# Nanobody mutations against a Nitriliruptor DUF2007 protein

The target is a DUF2007 domain-containing protein from Nitriliruptor sp.

Target sequence: MLEQPEREQQRVVVIASDQAQADLLVAALQASGIPAAATITTVRLGHEWVQGHAVSVTATDEGLALALLRDLGAPPPPSTDDDPTRR

Starting nanobody, numbered sequentially like the target: EVQLQESGGGLVQAGGSLRLSCAASGSTFSIYDTGWYRQAPGKQREVVAVIASDGDTYYVDSVKGRFTISRDNAKNTVYLQMNSLKPEDTAVYYCNVQRTSRGYTIEWGKGTLVTVSS

Predicted starting complex, target first:
């Protein structure tokens, strides 16, 4: 057992389009033993502001959470890492 | 990790002004999008204003023209200037920081209470 989960850096693993979808994804992660939470967020992607429900886990659980969500068909979280115009 | 501390909340009469501050420590602030959200009693948290790392801003319609978000990267601080306050603005105000490069991260402050009386 390590530190309490809310003391570790939170990683967003998916942005759901509505609260109901976010709740389902949180429940799926929790059923697999991965503590997760959702909150509304507004994020800039390219030139547009996108609002959604960010589902987050601890950094320790990020890899497993992403793998589970991919198996469920969820899109990956937004990222600018592969966008050379955002340097 | 980034630690966030809000300040500037309090009690103010309708029509008054407040300036909220959120100081970040523990990481370079300039790489983050940052913003203010609020949660009124019995309601879900909602966005108020966000400022991207490049300075672009977003406001919810209900605060446009009354609130101004700004950032000072040298001081690792984001501000919310709130003018023409209404009782409907009463809420706990939270700041956050978000980064979408090198992993999507989000960190929240502890909140500061703003009460607007008529």
């Amino acid at each position: 057992m390590l530190e309490q989960p809310e003391r570790e850096q939170q990683r967003v693993v998916v942005i759901a389009s509505d609260q109901a979808q976010a709740d389902l994804l949180v429940a799926a992660l929790q059923a697999s033993g991965i503590p997760a939470a959702a909150t509304i967020t507004t994020v800039r992607l390219g030139h547009e502001w996108v609002q959604g429900h960010a589902v987050s886990v601890t950094a320790t659980d990020e890899g497993l959470a992403l793998a589970l969500l991919r198996d469920l068909g969820a899109p990956p979280p937004p990222s600018t890492d592969d966008d050379p115009t955002r340097r | 990790e980034v630690q966030l501390q809000e300040s500037g909340g309090g009690l103010v009469q309708a029509g008054g002004s407040l300036r909220l501050s959120c100081a970040a420590s523990g990481s370079t602030f300039s790489i983050y999008d940052t913003g203010w959200y609020r949660q009124a009693p019995g309601k879900q948290r909602e966005v108020v204003a966000v400022i991207a790392s490049d300075g672009d801003t977003y406001y919810v319609d209900s605060v446009k023209g009354r609130f101004t978000i700004s950032r000072d990267n040298a001081k690792n601080t984001v501000y919310l200037q709130m003018n023409s306050l209404k009782p409907e603005d009463t809420a706990v105000y939270y700041c956050n920081v978000q980064r979408t490069s090198r992993g999507y991260t989000i960190e929240w402050g502890k909140g500061t209470l703003v009460t607007v009386s008529s």

All structures and effects here come from computational prediction rather than measurement, and real binding may differ.

## The CDRs and the target's strands

D33V+Y58F is predicted to be deleterious. Binder position 33 trades a marginal contact with target R86 for packing on target W49, while F58 keeps the tyrosine's contacts with target T42 and W49. The pose shifts, and neither mutation can be singled out.

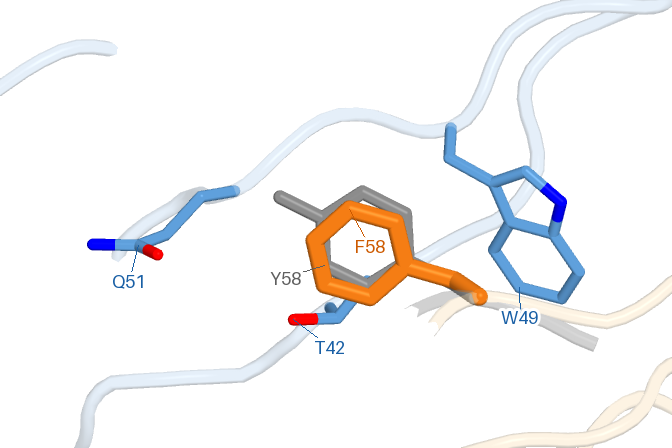
Y58F beside target T42, W49 and Q51, with the old side chain in gray, the new one in orange and target residues in blue. Here and below, any dashes link polar atoms that lie close in one sampled model; the text goes by what most predictions agree on, which may be fewer bonds.

I51V+N96S is predicted to be neutral. Neither position touches the target steadily, before or after. The pose moves and some contacts are exchanged, but the starting sequence remains the best design so far.

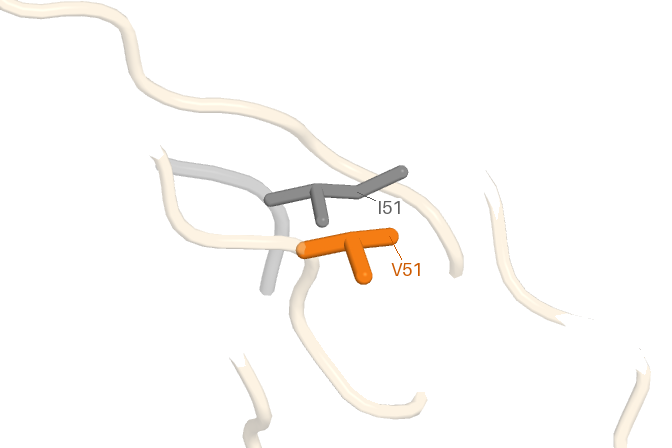
I51V, with no target residue near enough to draw.

With D33S+Y104F, predicted affinity decreases sharply. The original Y104 in CDR3 pairs its backbone with target V12 and lays its ring against target V12, I15, V43 and P78. The variant has no reliable pose, so the cost of losing the hydroxyl cannot be separated from that of D33S.

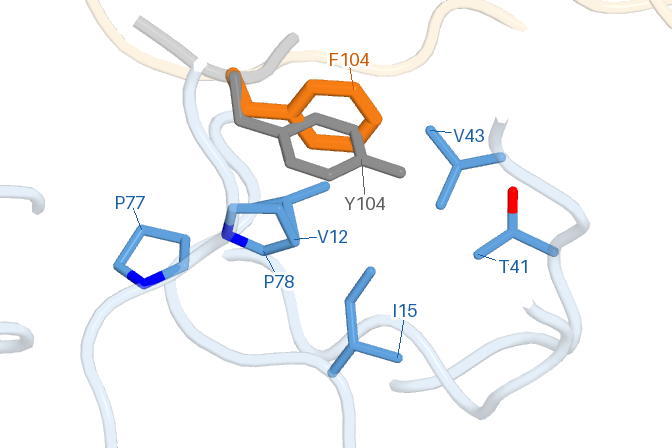
Y104F near target V12, I15, V43 and P78, overlaid on the earlier pose.

V50M+Q98F is predicted to diminish binding greatly. Q98 hydrogen bonds to target T41 and the T42 backbone, whereas phenylalanine only rests against target V43. M50 keeps target W49 but loses T42. This strand edge probably needs a polar partner.

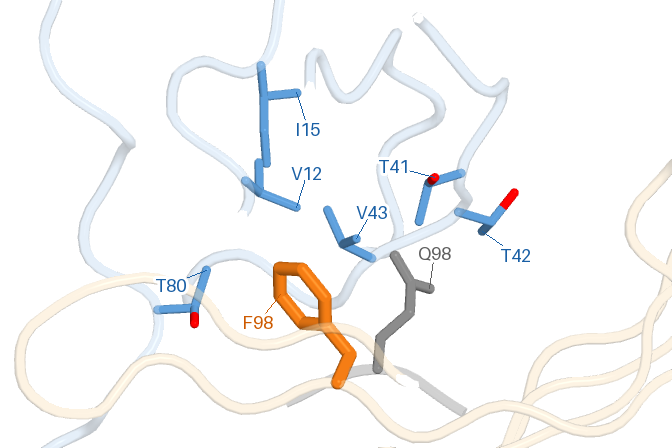
Q98F near target T41, T42 and V43.

The modelled interaction gets much weaker with V50K+D54Y. The mutations put a charge where valine packed on target T42 and W49, and remove an acid paired with target R44. Either could hurt, but no trustworthy pose emerges to tell.

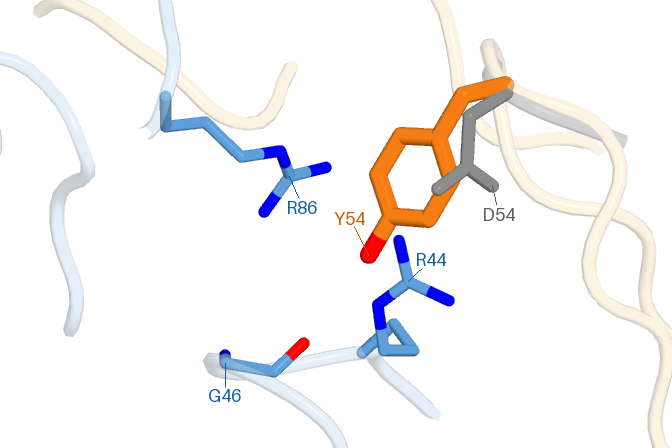
D54Y near target R44 and R86, overlaid on the earlier pose.

## CDR3 and the neighbouring CDR2 contacts

T57I+R102K is predicted to boost binding. Position 57 still only grazes target W49, and K102 keeps the backbone hydrogen bond to target D81. Binder T100 gains packing on target T80, but the contacts say little else about why. Both mutations are carried forward.

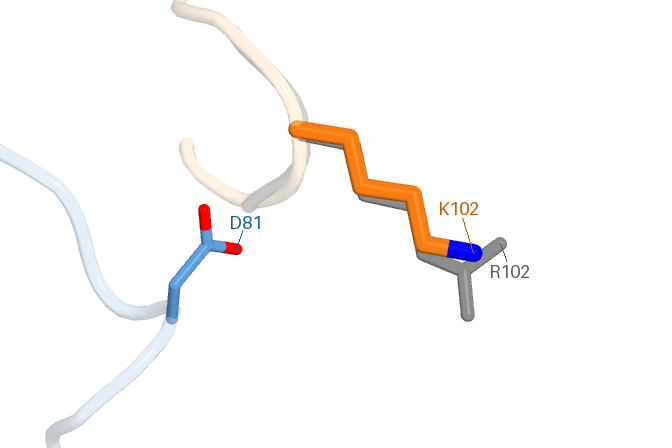
R102K beside target D81.

Predicted affinity decreases with Y58N+G103I. Asparagine keeps target W49 but loses T42, and although I103 reaches target R11, binder T100 loses its packing on target T80. Removing the ring or stiffening the loop could each be responsible.

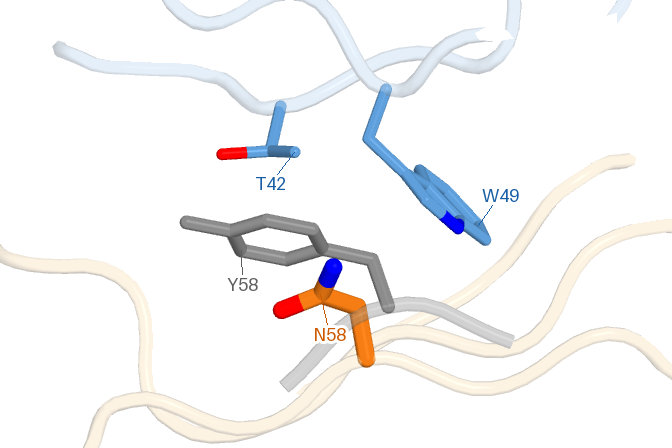
Y58N beside target T42 and W49.

S53T+T105H is predicted to be strongly deleterious. Position 53 stays at the fringe of target R86. T105 was nestled against target Q9 and R11, but histidine only brushes R11, and binder K102 loses its bond to target D81. The contact changes suggest T105H is the larger problem.

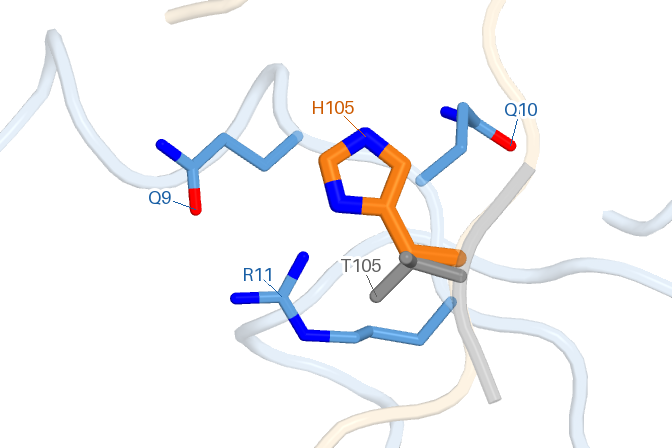
T105H near target Q9, Q10 and R11.

With S101G+Y104A, the modelled interaction gets weaker. Alanine preserves the backbone bond to target V12 but none of the ring's packing. G101 loses faint contacts with target T80 and D81, and binder T100 loses backbone bonds to target S79 and T80, perhaps because the loop is looser.

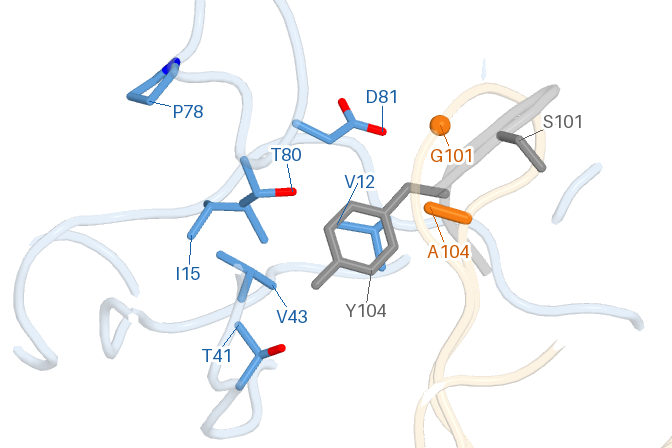
Y104A and S101G near target V12, I15, P78, T80 and D81.

D56N+Y104W is predicted to diminish binding. Tryptophan keeps the tyrosine's contacts and adds target V43 and P77. However, N56 gives up the salt bridge to target R44 and the contacts with target W49. The lost charge may outweigh the extra packing, though tryptophan is not tested alone.

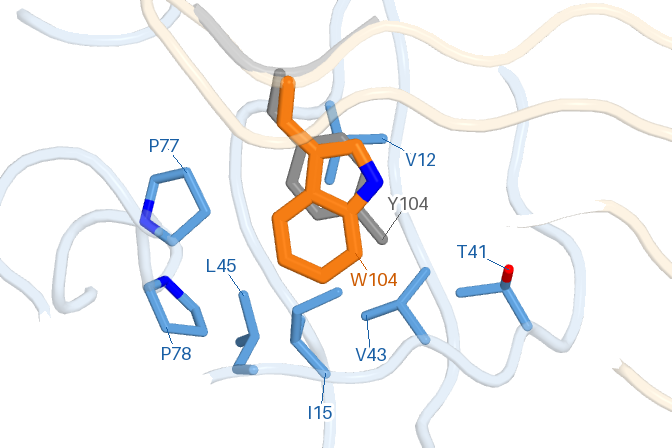
Y104W against target V12, I15, V43, P77 and P78.

For Y58F+Y104P+I106K, predicted affinity decreases steeply. Proline has no backbone NH to donate, and position 104 loses its bond to target V12, touching target T41 instead. K106 also leaves target V12, and the pose shifts. F58 keeps its contacts, so the CDR3 mutations are the likelier cause.

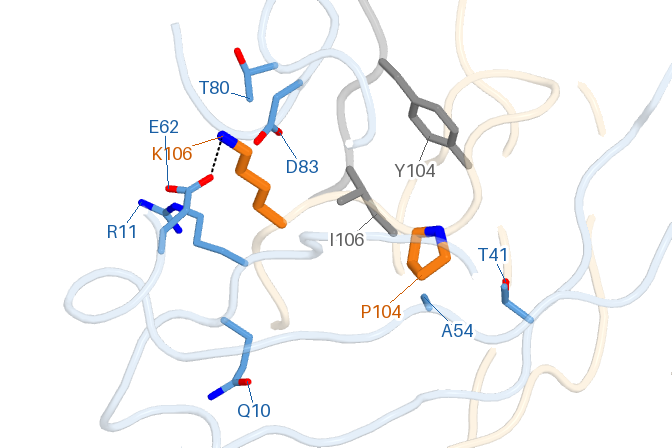
Y104P and I106K near target Q10, R11 and T41, with the old binder overlaid on the new pose.

## The target's tail and hydrophobic patch

With D54E+Y58F, predicted affinity increases. The longer acid switches from target R44 to R86 in the tail, adding packing to a salt bridge, while binder D56 packs on target R44. F58 keeps the same partners, so engaging both arginines plausibly explains the gain. This becomes the best design so far.

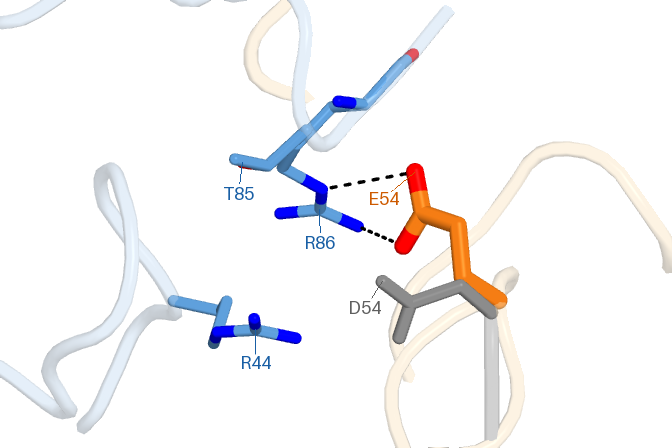
D54E near target R44, T85 and R86.

Y32T+F58M+T100I is predicted to be deleterious. Position 32 loses only a glancing contact with target Q9, and M58 retains target T42 and W49. Isoleucine packs on target L45 and T80 but loses the hydrogen bonds T100 made to that threonine, which suggests greasy contact is a poor substitute here.

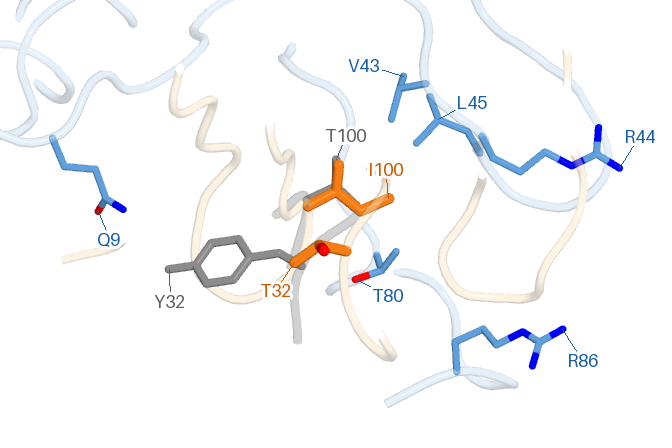
T100I and Y32T, with target Q9, L45 and T80.

Y32M+Y104Q is predicted to diminish binding severely. M32 has no steady contact. Q104 reaches target Q10 and still touches V12, but loses the backbone pairing and the packing on target I15 and P78 as the pose shifts. A flexible amide seems ill suited to this hydrophobic patch.

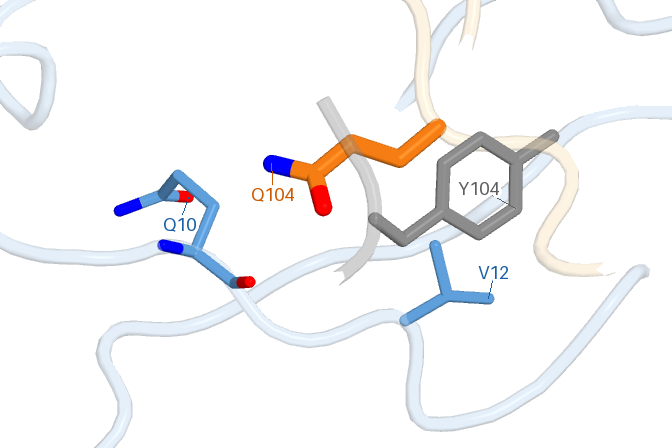
Y104Q near target Q10 and V12, with the old binder overlaid on the new pose.

The modelled interaction gets far weaker with A52D+T100E. D52 still touches target W49, but E100 merely skims target P78 to D81, losing the bonds to T80. Binder E54 also loses target R86. Repulsion between E100 and target D81 may contribute, as may crowding acids into CDR2.

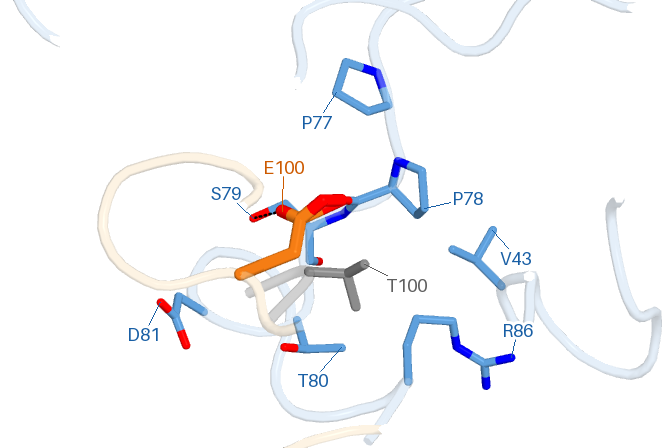
T100E near target P78, S79, T80 and D81.

F58L+Y104N is predicted to be highly deleterious. L58 loses target T42, and N104 keeps target V12 but no longer reaches I15 or P78. With both rings gone, less hydrophobic surface is probably buried.

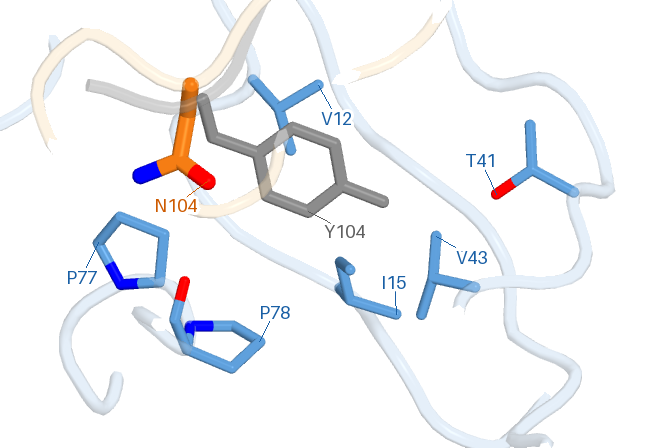
Y104N near target V12, I15 and P78.

## The surfaces around target W49 and R11

Predicted affinity decreases drastically with I57T+F58G+Y104R. The variant strips away the ring that lay on target T42 and W49 and swaps the one on target V12 for a charge. No dependable pose results, so the individual effects are unknown.

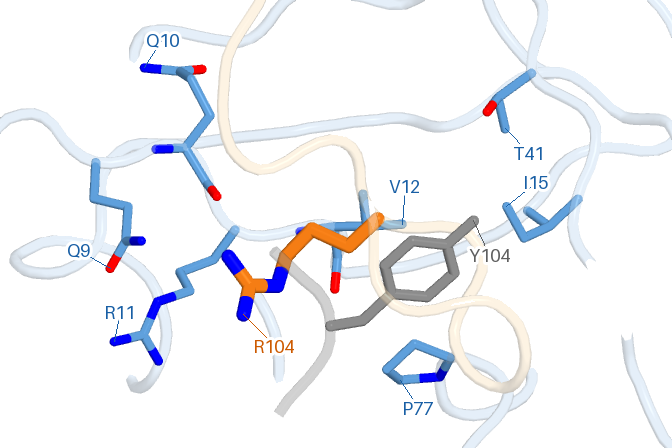
Y104R near target R11, V12 and I15, overlaid on the earlier pose.

A52I+S53T+F58Y is predicted to be beneficial. Alanine touched only target W49, while isoleucine also reaches target R44 and R86, whose long aliphatic stems make good packing surfaces. T53 preserves serine's hydrogen bond to target R86, and Y58 keeps target W49 but not T42. Better filling at 52 is the likeliest explanation, and all three mutations are kept.

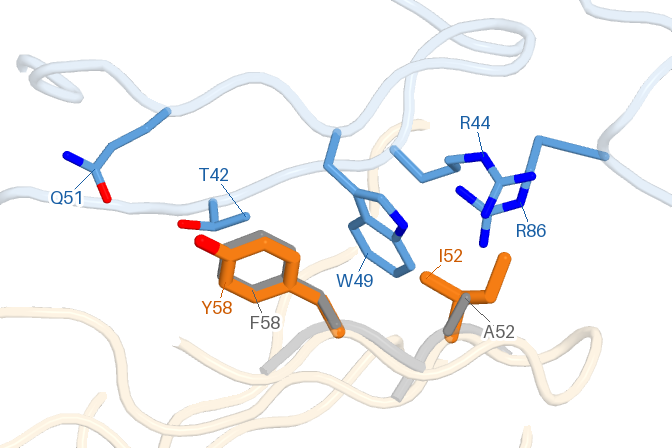
A52I and F58Y near target T42, R44, W49 and R86.

T105H+E107Y is predicted to diminish binding markedly. H105 keeps its packing on target Q9 and R11 and adds a hydrogen bond to Q9. Yet Y107 loses the glutamate's bond to the target Q10 backbone, and binder I106 loses its backbone pairing there too. Disruption of this strand edge probably matters more than the new bond.

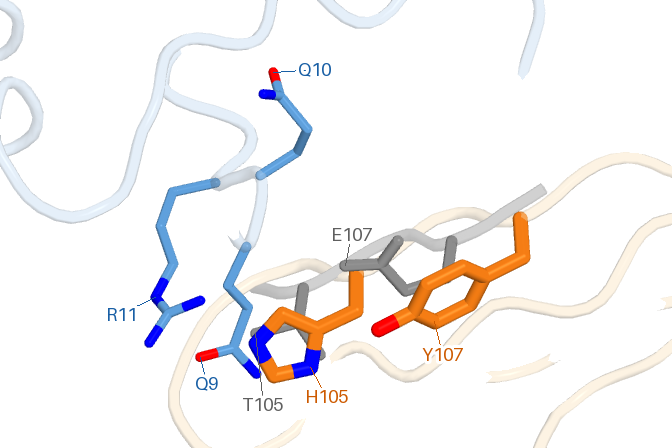
T105H and E107Y near target Q9, Q10 and R11.

## What this target wants

The best design overall carries A52I+S53T+D54E+T57I+R102K, with position 58 back to tyrosine. Its modelled interface is confident, and its predicted binding is far better than the starting nanobody's.

Final sequence: EVQLQESGGGLVQAGGSLRLSCAASGSTFSIYDTGWYRQAPGKQREVVAVIITEGDIYYVDSVKGRFTISRDNAKNTVYLQMNSLKPEDTAVYYCNVQRTSKGYTIEWGKGTLVTVSS

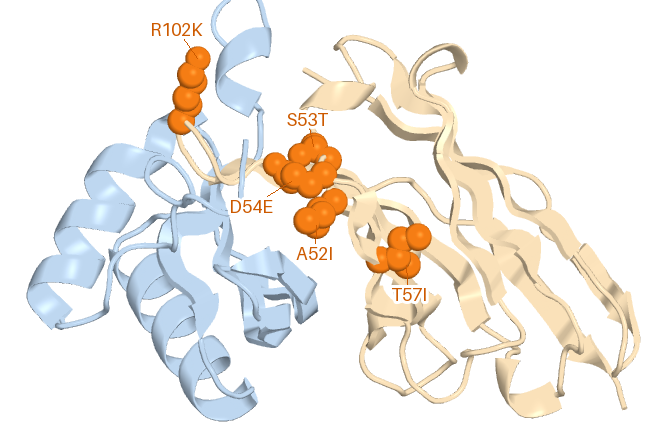
The final complex, with the target in pale blue, the binder in pale orange and side chains that differ from the start as orange spheres.

The predictions favor a CDR3 that pairs its backbone with target Q10 and V12, supported by binder T105, I106 and E107, and places Y104 on target V12, I15, V43 and P78. They also favor polar partners where hydrogen bonds are available: binder Y37 and Q98 at target T41 and T42, and T100 at target T80.

In CDR2, they favor hydrophobic side chains at 50 and 52 and an aromatic ring at 58 around target W49. Acids suit the target's arginines, with binder D56 facing R44 and binder E54 and CDR1's D33 facing R86.

The predictions disfavor replacing Y104, especially with proline or a polar or charged residue. They also disfavor losing the ring at 58, neutralizing D56, adding charge at 50, 52, 100 or 106, and putting bulky rings at 98, 105 or 107. Every variant combines mutations, so these preferences are inferences rather than isolated effects.